# Redesigning a nanobody against ribosomal protein bS16

The target was small ribosomal subunit protein bS16 from Alphaproteobacteria.

Target sequence: MGLKIRLSRAGAKKRPYYHIVVADSRSPRDGRFIEKLGSYNPMLPQEHADRIRLQGERIMHWVSQGAVPTDRVARFLGHAGLAPMPAYNEQPVQSAPKKKAQERAKAAAGG

Starting nanobody, numbered sequentially along the chain: QVQLQESGGGLVQAGGSLRLSCAASGNPLYIQNMGWYRQAPGKEREFVAAIYSDGRLGYADSVKGRFTISRDNAKNTVYLQMNSLKPEDTAVYYCASIYFDYWGQGTQVTVSS

Here is the predicted structure of the unmutated complex.
């Protein structure tokens, strides 16, 4: 069963807005979907309740049918308390220049 | 399977205070993140305040410093303390399940000048 719960871009250029949808995993990300399950408006402030809207019962239905949320949607569900927060690389992602020598030095030191 | 019931609305003079309550029942998964919205006559509902499961609070700019959202988890009740009320705060106030589409029936708040 190849069902995904994913974001689908709906906003204008420079004004991103997303539908949250369930779709067949083989469908294009901005193509066909089965049902709209919510919305995400990144233009709203972080604490604004309308920034992320979820159709909770419909989402739980599709999850029970085997639908798998993408990483971004899984984080929305985790913050909403509907699912565990997804595993994320908790290691600090070095913003410092990433060099092969630097990476190898860290590995040798941790070894 | 969530029921939300607002109470505590009424008539109050400008500068006064009211405390709204929202009693929530049903599946606790859907009532972890709660908020208040309001709708004045002829206008769309607008966000007022939110309390999230991780302890974050959110307020619309128009109410910051005057309104305080809180909850009592033992009673499954969310509160909106409204101080320094203004006539423009007059509206029907709705309790809502944030991230989900569950709404109460509303309680009227009228602020006279």
């Amino acid at each position: 069963m190849g069902l995904k719960i994913r974001l689908s871009r709906a906003g204008a250029k420079k004004r991103p807005y997303y539908h949250i949808v369930v779709a067949d995993s083989r469908s294009p990300r901005d193509g066909r979907f089965i049902e709209k399950l919510g919305s995400y408006n990144p233009m709203l402030p972080q604490e604004h309740a309308d920034r992320i809207r979820l159709q909770g019962e419909r989402i739980m239905h599709w999850v029970s049918q085997g639908a798998v949320p993408t990483d971004r949607v899984a984080r929305f569900l985790g913050h909403a308390g509907l699912a565990p927060m997804p595993a994320y690389n908790e290691q600090p992602v070095q913003s410092a220049p990433k060099k092969k020598a630097q990476e190898r030095a860290k590995a040798a030191a941790g070894g | 399977q969530v029921q939300l019931q607002e109470s505590g609305g009424g008539l109050v003079q400008a500068g006064g205070s009211l405390r709204l309550s929202c009693a929530a029942s049903g599946n606790p998964l859907y009532i972890q993140n709660m908020g208040w919205y309001r709708q004045a006559p002829g206008k769309e509902r607008e966000f007022v305040a939110a309390i999230y499961s991780d302890g974050r609070l959110g307020y619309a700019d128009s109410v910051k410093g005057r309104f305080t959202i809180s909850r009592d988890n033992a009673k499954n009740t969310v509160y909106l303390q409204m101080n320094s009320l203004k006539p423009e705060d007059t509206a029907v106030y709705y309790c809502a399940s944030i991230y989900f589409d569950y709404w109460g029936q509303g309680t009227q708040v009228t602020v006279s000048s």

Every structure here was computed rather than measured, so each effect on binding should be read as a prediction.

## 1. L57R and S97D

Relative to the starting nanobody, the first incumbent, L57R with S97D weakened the predicted interaction. In CDR2, leucine and arginine alike only grazed target E47, so the new positive charge formed no salt bridge. Position 97 in CDR3 had no lasting contact as serine or aspartate. The binder's framework residue Y37 lost its hydrogen bond to target D50, though neither substitution could be singled out as the cause. Both were dropped.

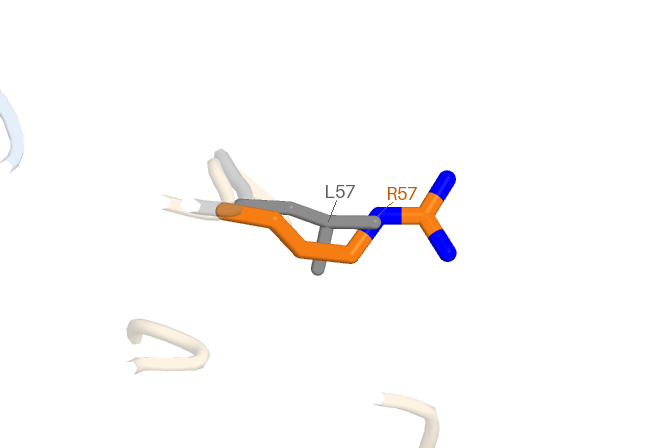
L57R, with the old side chain in gray and the new one in orange; target residues, blue in these close-ups, are too distant to appear here. In every panel, a dashed line is a polar contact in that particular model; the text goes by what most predictions agree on, which may be fewer bonds.

## 2. Y99F and F100W

Modelled against the target, Y99F with F100W came out about level with the incumbent. In CDR3, F99 lay against target I52, L54 and A80 just as tyrosine had, suggesting that this hydrophobic patch had little use for the hydroxyl. W100 kept the phenylalanine's contacts with target G56 and L82. The binder's N33 lost its hydrogen bond to the backbone of target A80, and the incumbent stayed.

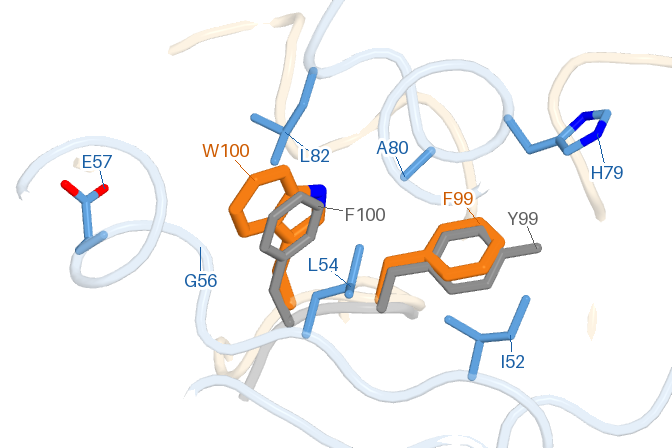
Y99F and F100W among target I52, L54, G56, A80 and L82.

## 3. S53W and I98D

With S53W and I98D built in, the nanobody was predicted to be a far looser partner. S53 in CDR2 had only brushed target H79, while I98 in CDR3 had rested on target A49. The candidate could not be placed reliably on the target. A charge in place of a nonpolar contact may have been costly, as may the tryptophan's bulk.

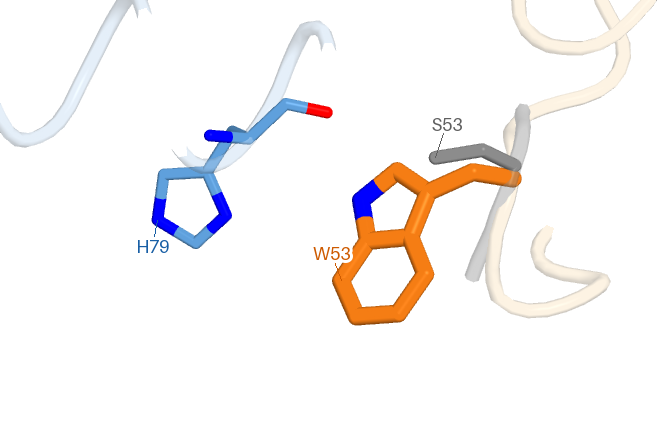
S53W near target H79, with the candidate laid onto the incumbent's pose.

## 4. L57T and Y99W

When L57T and Y99W were introduced, predicted binding declined. T57, like the leucine, hardly reached target E47. W99 kept the contacts with target I52, L54 and A80, added H79, donated a hydrogen bond to the I52 backbone and paired its own backbone with that of L54. These richer contacts did not explain the decline, and the candidate was set aside.

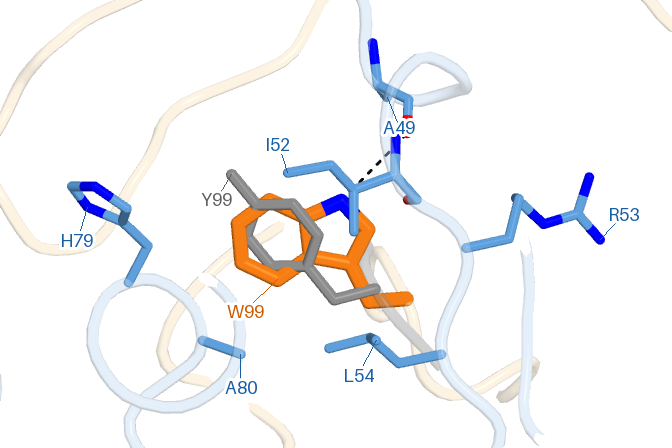
Y99W beside target I52, L54, H79 and A80.

## 5. S97W and F100W

Here S97W with F100W lowered predicted binding. Even tryptophan found no consistent partner from position 97. W100 spread beyond target G56 and L82 to E57 and M60, while the binder's N33 again lost its hydrogen bond to the target A80 backbone. Since F100W had been part of a level result in candidate 2, S97W was the likelier culprit, although it was not tested alone.

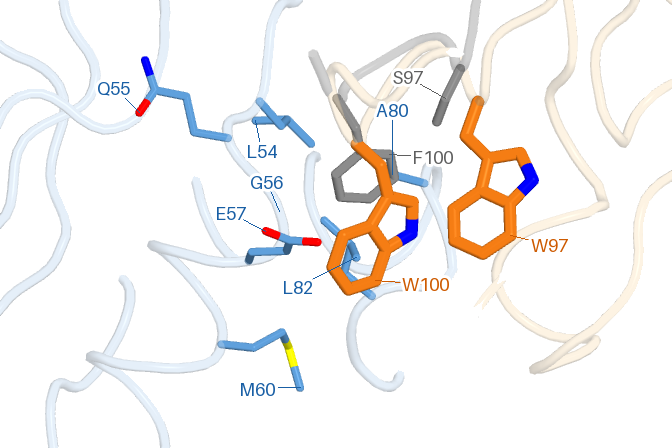
F100W and S97W, with target G56, E57, M60 and L82.

## 6. Y99F and D101L

Compared with the incumbent, Y99F with D101L made the predicted interaction far weaker. Y99 had covered target I52, L54 and A80, and D101 had sat at the fringe of target R53 and L54. No dependable complex emerged. Y99F had been tolerated in candidate 2, so suspicion fell on the leucine, which may have been a poor neighbor for the target's charged R53.

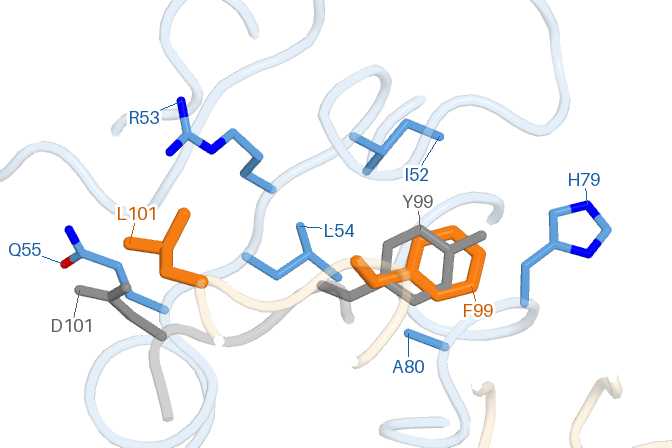
Y99F and D101L near target I52, R53, L54 and A80.

## 7. Y52N and Y102I

The prediction for Y52N with Y102I placed it below the incumbent. Y52 in CDR2 had leaned on target E47 and hydrogen-bonded to the backbone of E47 and A49. Y102 in CDR3 had hydrogen-bonded to target E57. Neither shorter replacement held on to the target, and the cost could not be divided between them.

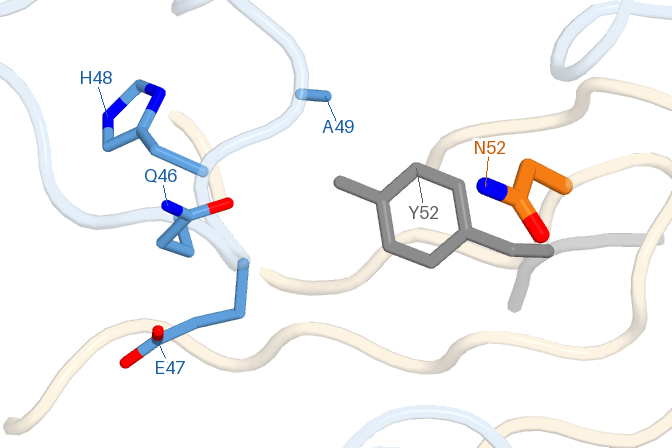
Y52N beside target Q46, E47, H48 and A49.

## 8. F100K and D101T

Carrying F100K and D101T, the nanobody was expected to be a much looser partner. F100 had lain over target G56 and L82, with D101 just within reach of target R53 and L54. The modelling found no convincing arrangement. Glycine leaves a flat surface that suits an aromatic ring, and a flexible, charged lysine was plausibly a poor substitute, though the threonine may also have contributed.

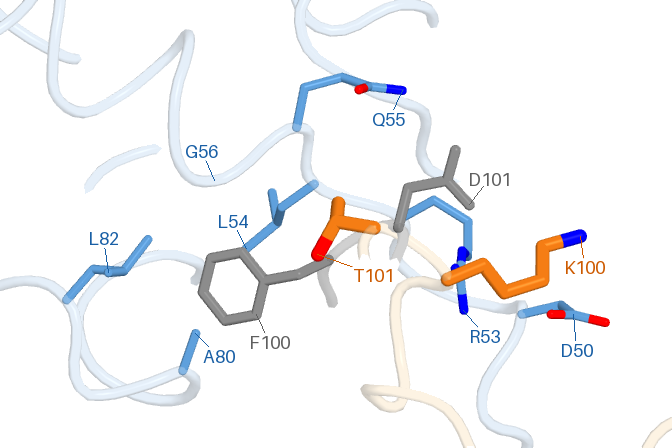
F100K and D101T laid onto the incumbent's pose, near target R53, L54, G56 and L82.

## 9. G58A and Y102R

When G58A and Y102R went in, predicted binding held roughly steady. Position 58 in CDR2 skimmed target E47 with or without the methyl group. R102 replaced the tyrosine's hydrogen bond to target E57 with a salt bridge, and the binder's Y30 gained a hydrogen bond to the same glutamate. Exposed charge pairs compete with water, which may explain why these changes brought no clear gain. The starting design remained the incumbent.

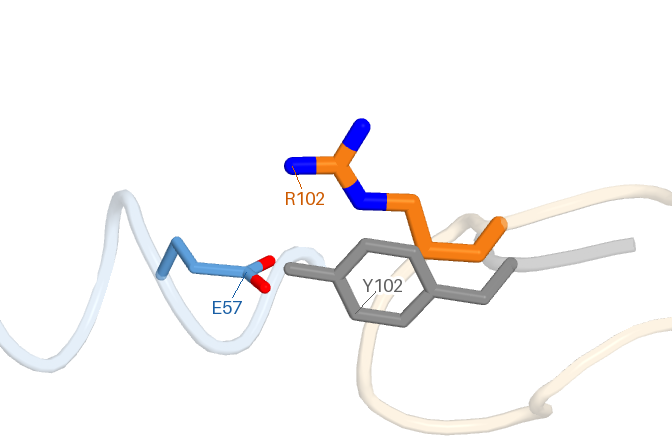
Y102R beside target E57.

## 10. Y52S and Y99F

Here Y52S with Y99F raised predicted binding, and the candidate became the incumbent. S52 gave up all of the tyrosine's contacts with target E47 and A49. F99 kept target I52, L54 and A80, added H79 and formed a backbone-to-backbone hydrogen bond with L54, which lies in a strand.

The nanobody also settled into a different position. In CDR1, Y30 hydrogen-bonded to the backbone of target E57, and N33 to that of H79. In the framework, Y37 traded target D50 for the E47 backbone, and F47 left target H48 and A49. Y99F had not brought a gain in its earlier pairings, so removing the large Y52 may have allowed a better seating. Y52N had not helped alongside Y102I, however, so the credit belonged to the pair.

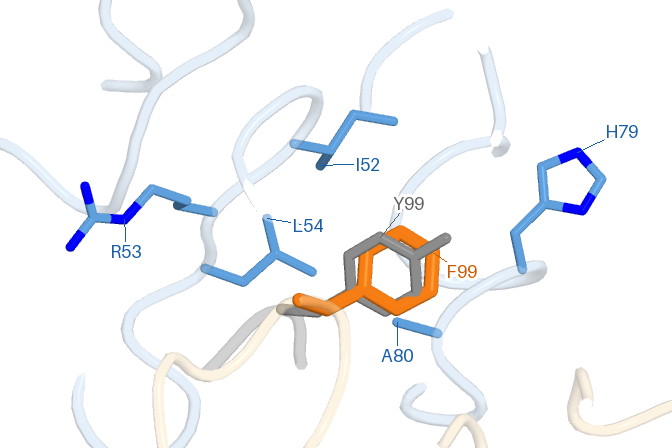
Y99F against target I52, R53, L54, H79 and A80.

## 11. A50N and F99W

Relative to the new incumbent, A50N with F99W weakened the predicted interaction greatly. A50 in CDR2 had made no regular contact, whereas F99 had been nestled among target I52, L54, H79 and A80. The candidate had no trustworthy binding mode. Together with candidate 4, this hinted that tryptophan was oversized for the site, though asparagine at 50 could also have disturbed the nanobody itself.

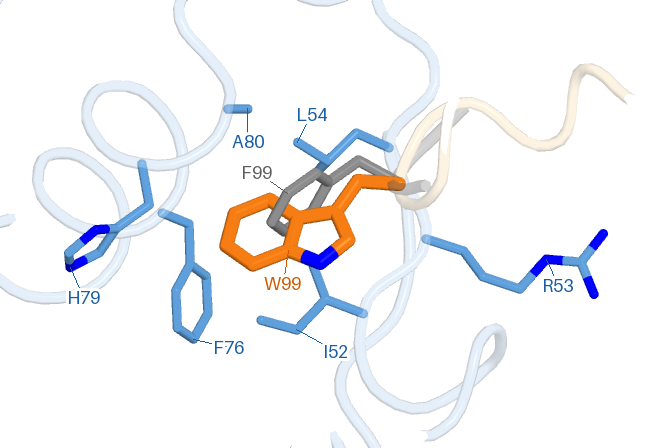
F99W among target I52, L54, F76, H79 and A80.

## 12. F100W and Y102F

Modelling put F100W with Y102F far below the incumbent. F100 by then touched target L54 and A80 as well as G56 and L82, while Y102 only grazed target E57. The candidate could not be docked with any certainty. Tryptophan had been accommodated at 100 in the original pose, so the more enclosed setting may have left it less room. An effect of losing the hydroxyl at 102 could not be excluded.

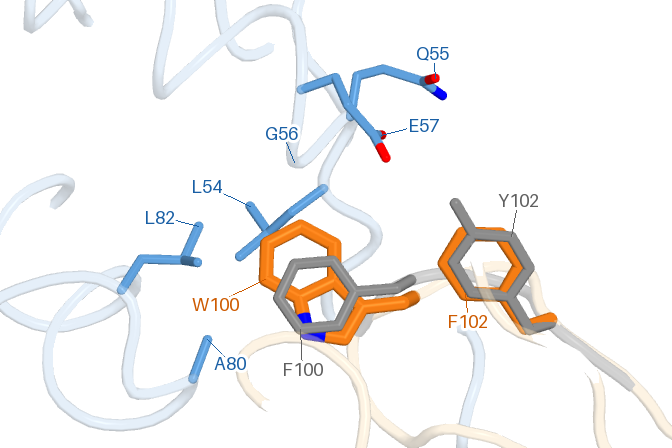
F100W and Y102F laid onto the incumbent's pose, near target L54, G56, E57, A80 and L82.

## 13. Y30G and S53R

With Y30G and S53R, the target was predicted to find the nanobody a looser partner. Glycine gave up Y30's contacts with target G56, E57 and L82, including the hydrogen bond to the E57 backbone. R53 on the binder reached further than serine, touching target G81 and hydrogen-bonding to the backbone of G78 and H79.

The nanobody moved, and its Y37 and F47 regained their original contacts with target D50, H48 and A49. Meanwhile the binder's Q32, N33 and Y37 lost hydrogen bonds to the backbone of target G81, H79 and E47, respectively. This suggested that Y30 helped hold the newer pose, though the arginine could also have driven the move.

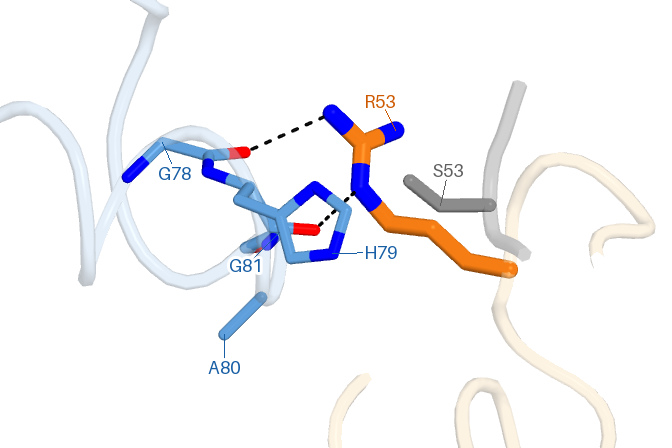
S53R beside target G78, H79, A80 and G81.

## 14. F99R and F100H

When F99R and F100H were introduced, predicted binding fell sharply. The phenylalanines had together covered target I52, L54, G56, H79, A80 and L82, and without them no credible complex formed. Arginine and histidine are costly to strip of water, and this largely nonpolar surface probably offered little in return.

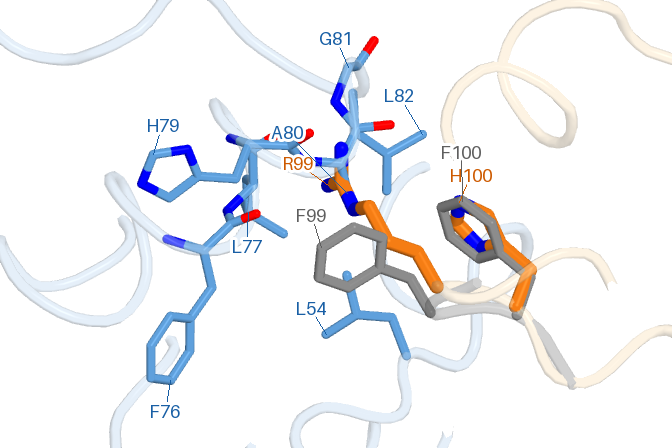
F99R and F100H laid onto the incumbent's pose, near target L54, H79, A80 and L82.

## 15. Y30G and N33H

Here Y30G with N33H lowered predicted binding steeply. The pair removed the ring lying over target G56, E57 and L82 and replaced the amide bonded to the target H79 backbone. The candidate's placement was left uncertain. Y30G had been part of a milder decline in candidate 13, so either histidine added harm or the arginine at 53 had partly compensated there.

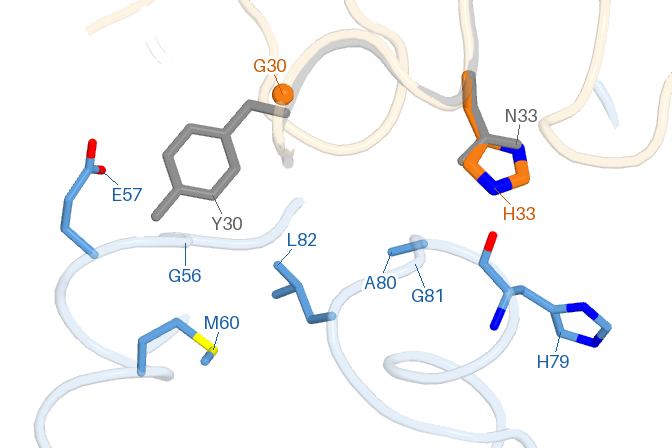
N33H and Y30G laid onto the incumbent's pose, near target G56, E57, H79 and L82.

## 16. S53I and D101S

Compared with the incumbent, S53I with D101S strengthened the predicted interaction, and both substitutions were carried forward. I53 made only glancing contact with target H79 and G81, little more than serine had. D101 had lain against target R53 and formed a salt bridge with it, but had also sat close to the like charge of target D50. S101 merely brushed that arginine. Relief from repulsion may have outweighed the lost salt bridge, although the isoleucine's share was unknown.

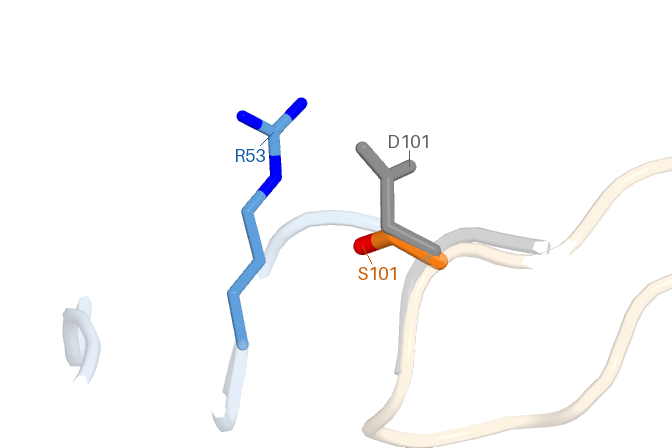
D101S beside target R53.

## 17. Y30L and F99N

The computed result for Y30L with F99N fell far below the new incumbent. Y30 had been hydrogen-bonding to both the backbone and side chain of target E57, and leucine has no hydroxyl to offer. Asparagine put a small polar group where F99 had covered target I52, L54, H79 and A80. No reliable pose was found, and either loss could have been responsible.

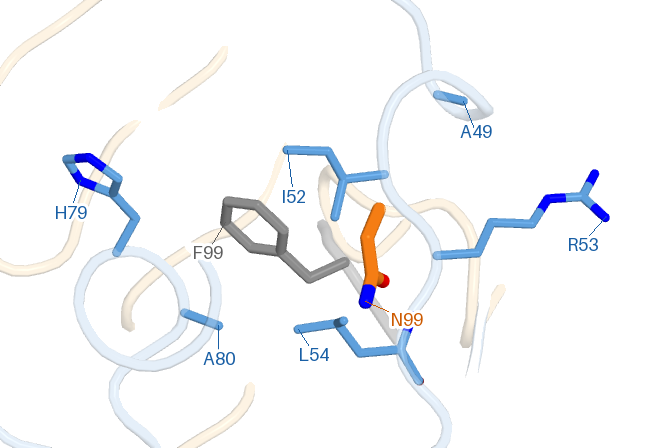
F99N laid onto the incumbent's pose, near target I52, L54, H79 and A80.

## 18. N27K and F99K

With N27K and F99K, the nanobody was expected to be a far looser partner. N27 in CDR1 had scarcely met target E57, so it had little contact to lose. Lysine at 99 brought a charge to the hydrophobic patch around target I52 and L54. The candidate found no well-defined seat, echoing those with arginine or asparagine at 99.

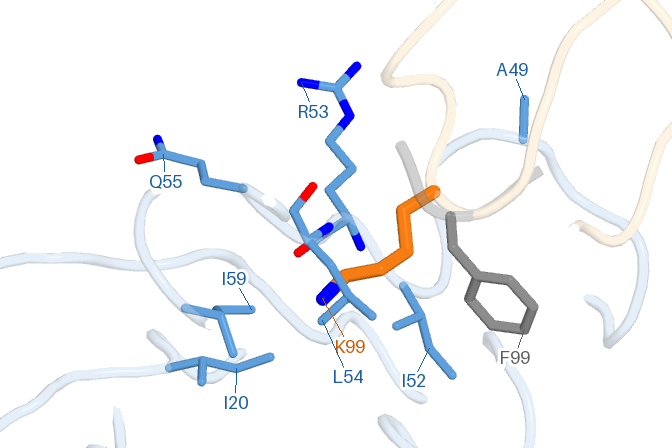
F99K laid onto the incumbent's pose, near target I52, R53, L54 and I59.

## 19. Y30R and S101N

When Y30R and S101N were introduced, predicted binding dropped heavily. Arginine could in principle have paired with target E57, but it lacked the ring that had covered target G56 and L82. Asparagine added bulk where S101 had just skimmed target R53. With no dependable model of the complex, the effects could not be separated, and the incumbent stayed.

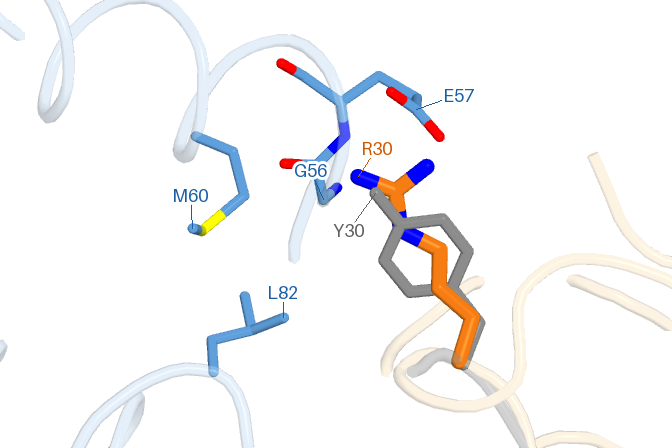
Y30R laid onto the incumbent's pose, near target G56, E57, M60 and L82.

## The final design

The best design was candidate 16, carrying Y52S, S53I, Y99F and D101S. It was predicted to bind far better than the starting nanobody, and its interface was modelled with confidence.

Final sequence: QVQLQESGGGLVQAGGSLRLSCAASGNPLYIQNMGWYRQAPGKEREFVAAISIDGRLGYADSVKGRFTISRDNAKNTVYLQMNSLKPEDTAVYYCASIFFSYWGQGTQVTVSS

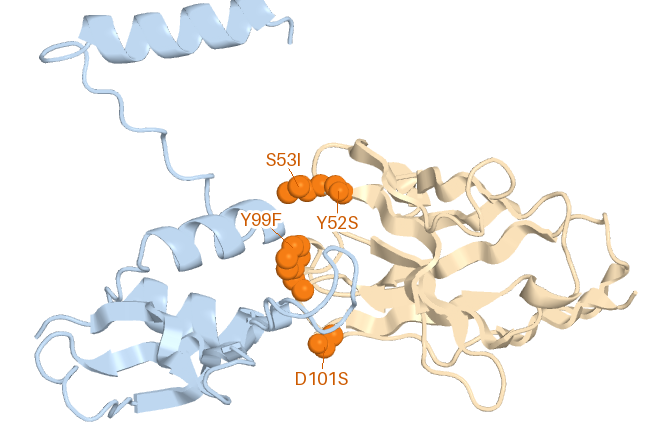
The final complex, with the target in pale blue, the binder in pale orange and the side chains that differ from the start as orange spheres.

## What this target wants from a binder

The predictions favored aromatic rings over the target's largely nonpolar patch. The binder's F99 covered target I52, L54, H79 and A80 while pairing with the L54 backbone, and F100 covered L54, G56, A80 and L82. The binder's Y30 combined a ring over target G56 and L82 with hydrogen bonds to E57, and every candidate that replaced it fared worse.

Around that core, the favored design used the amide-bearing Q32 and N33 to hydrogen-bond to the backbone of target G81 and H79. Its L29 met target L82, while framework residues Y37 and W103 rested on target A49, and F47 on target E47. The modelled gains came with serine at binder position 52, alongside F99, and a small, neutral serine at 101, alongside I53.

The predictions argued against charged or small polar side chains at binder positions 99 and 100, tryptophan at either in the final pose, and leucine, threonine or asparagine at 101. Because substitutions always came in pairs, these remain inferences. Extra contacts and new salt bridges did not by themselves signal better predicted binding.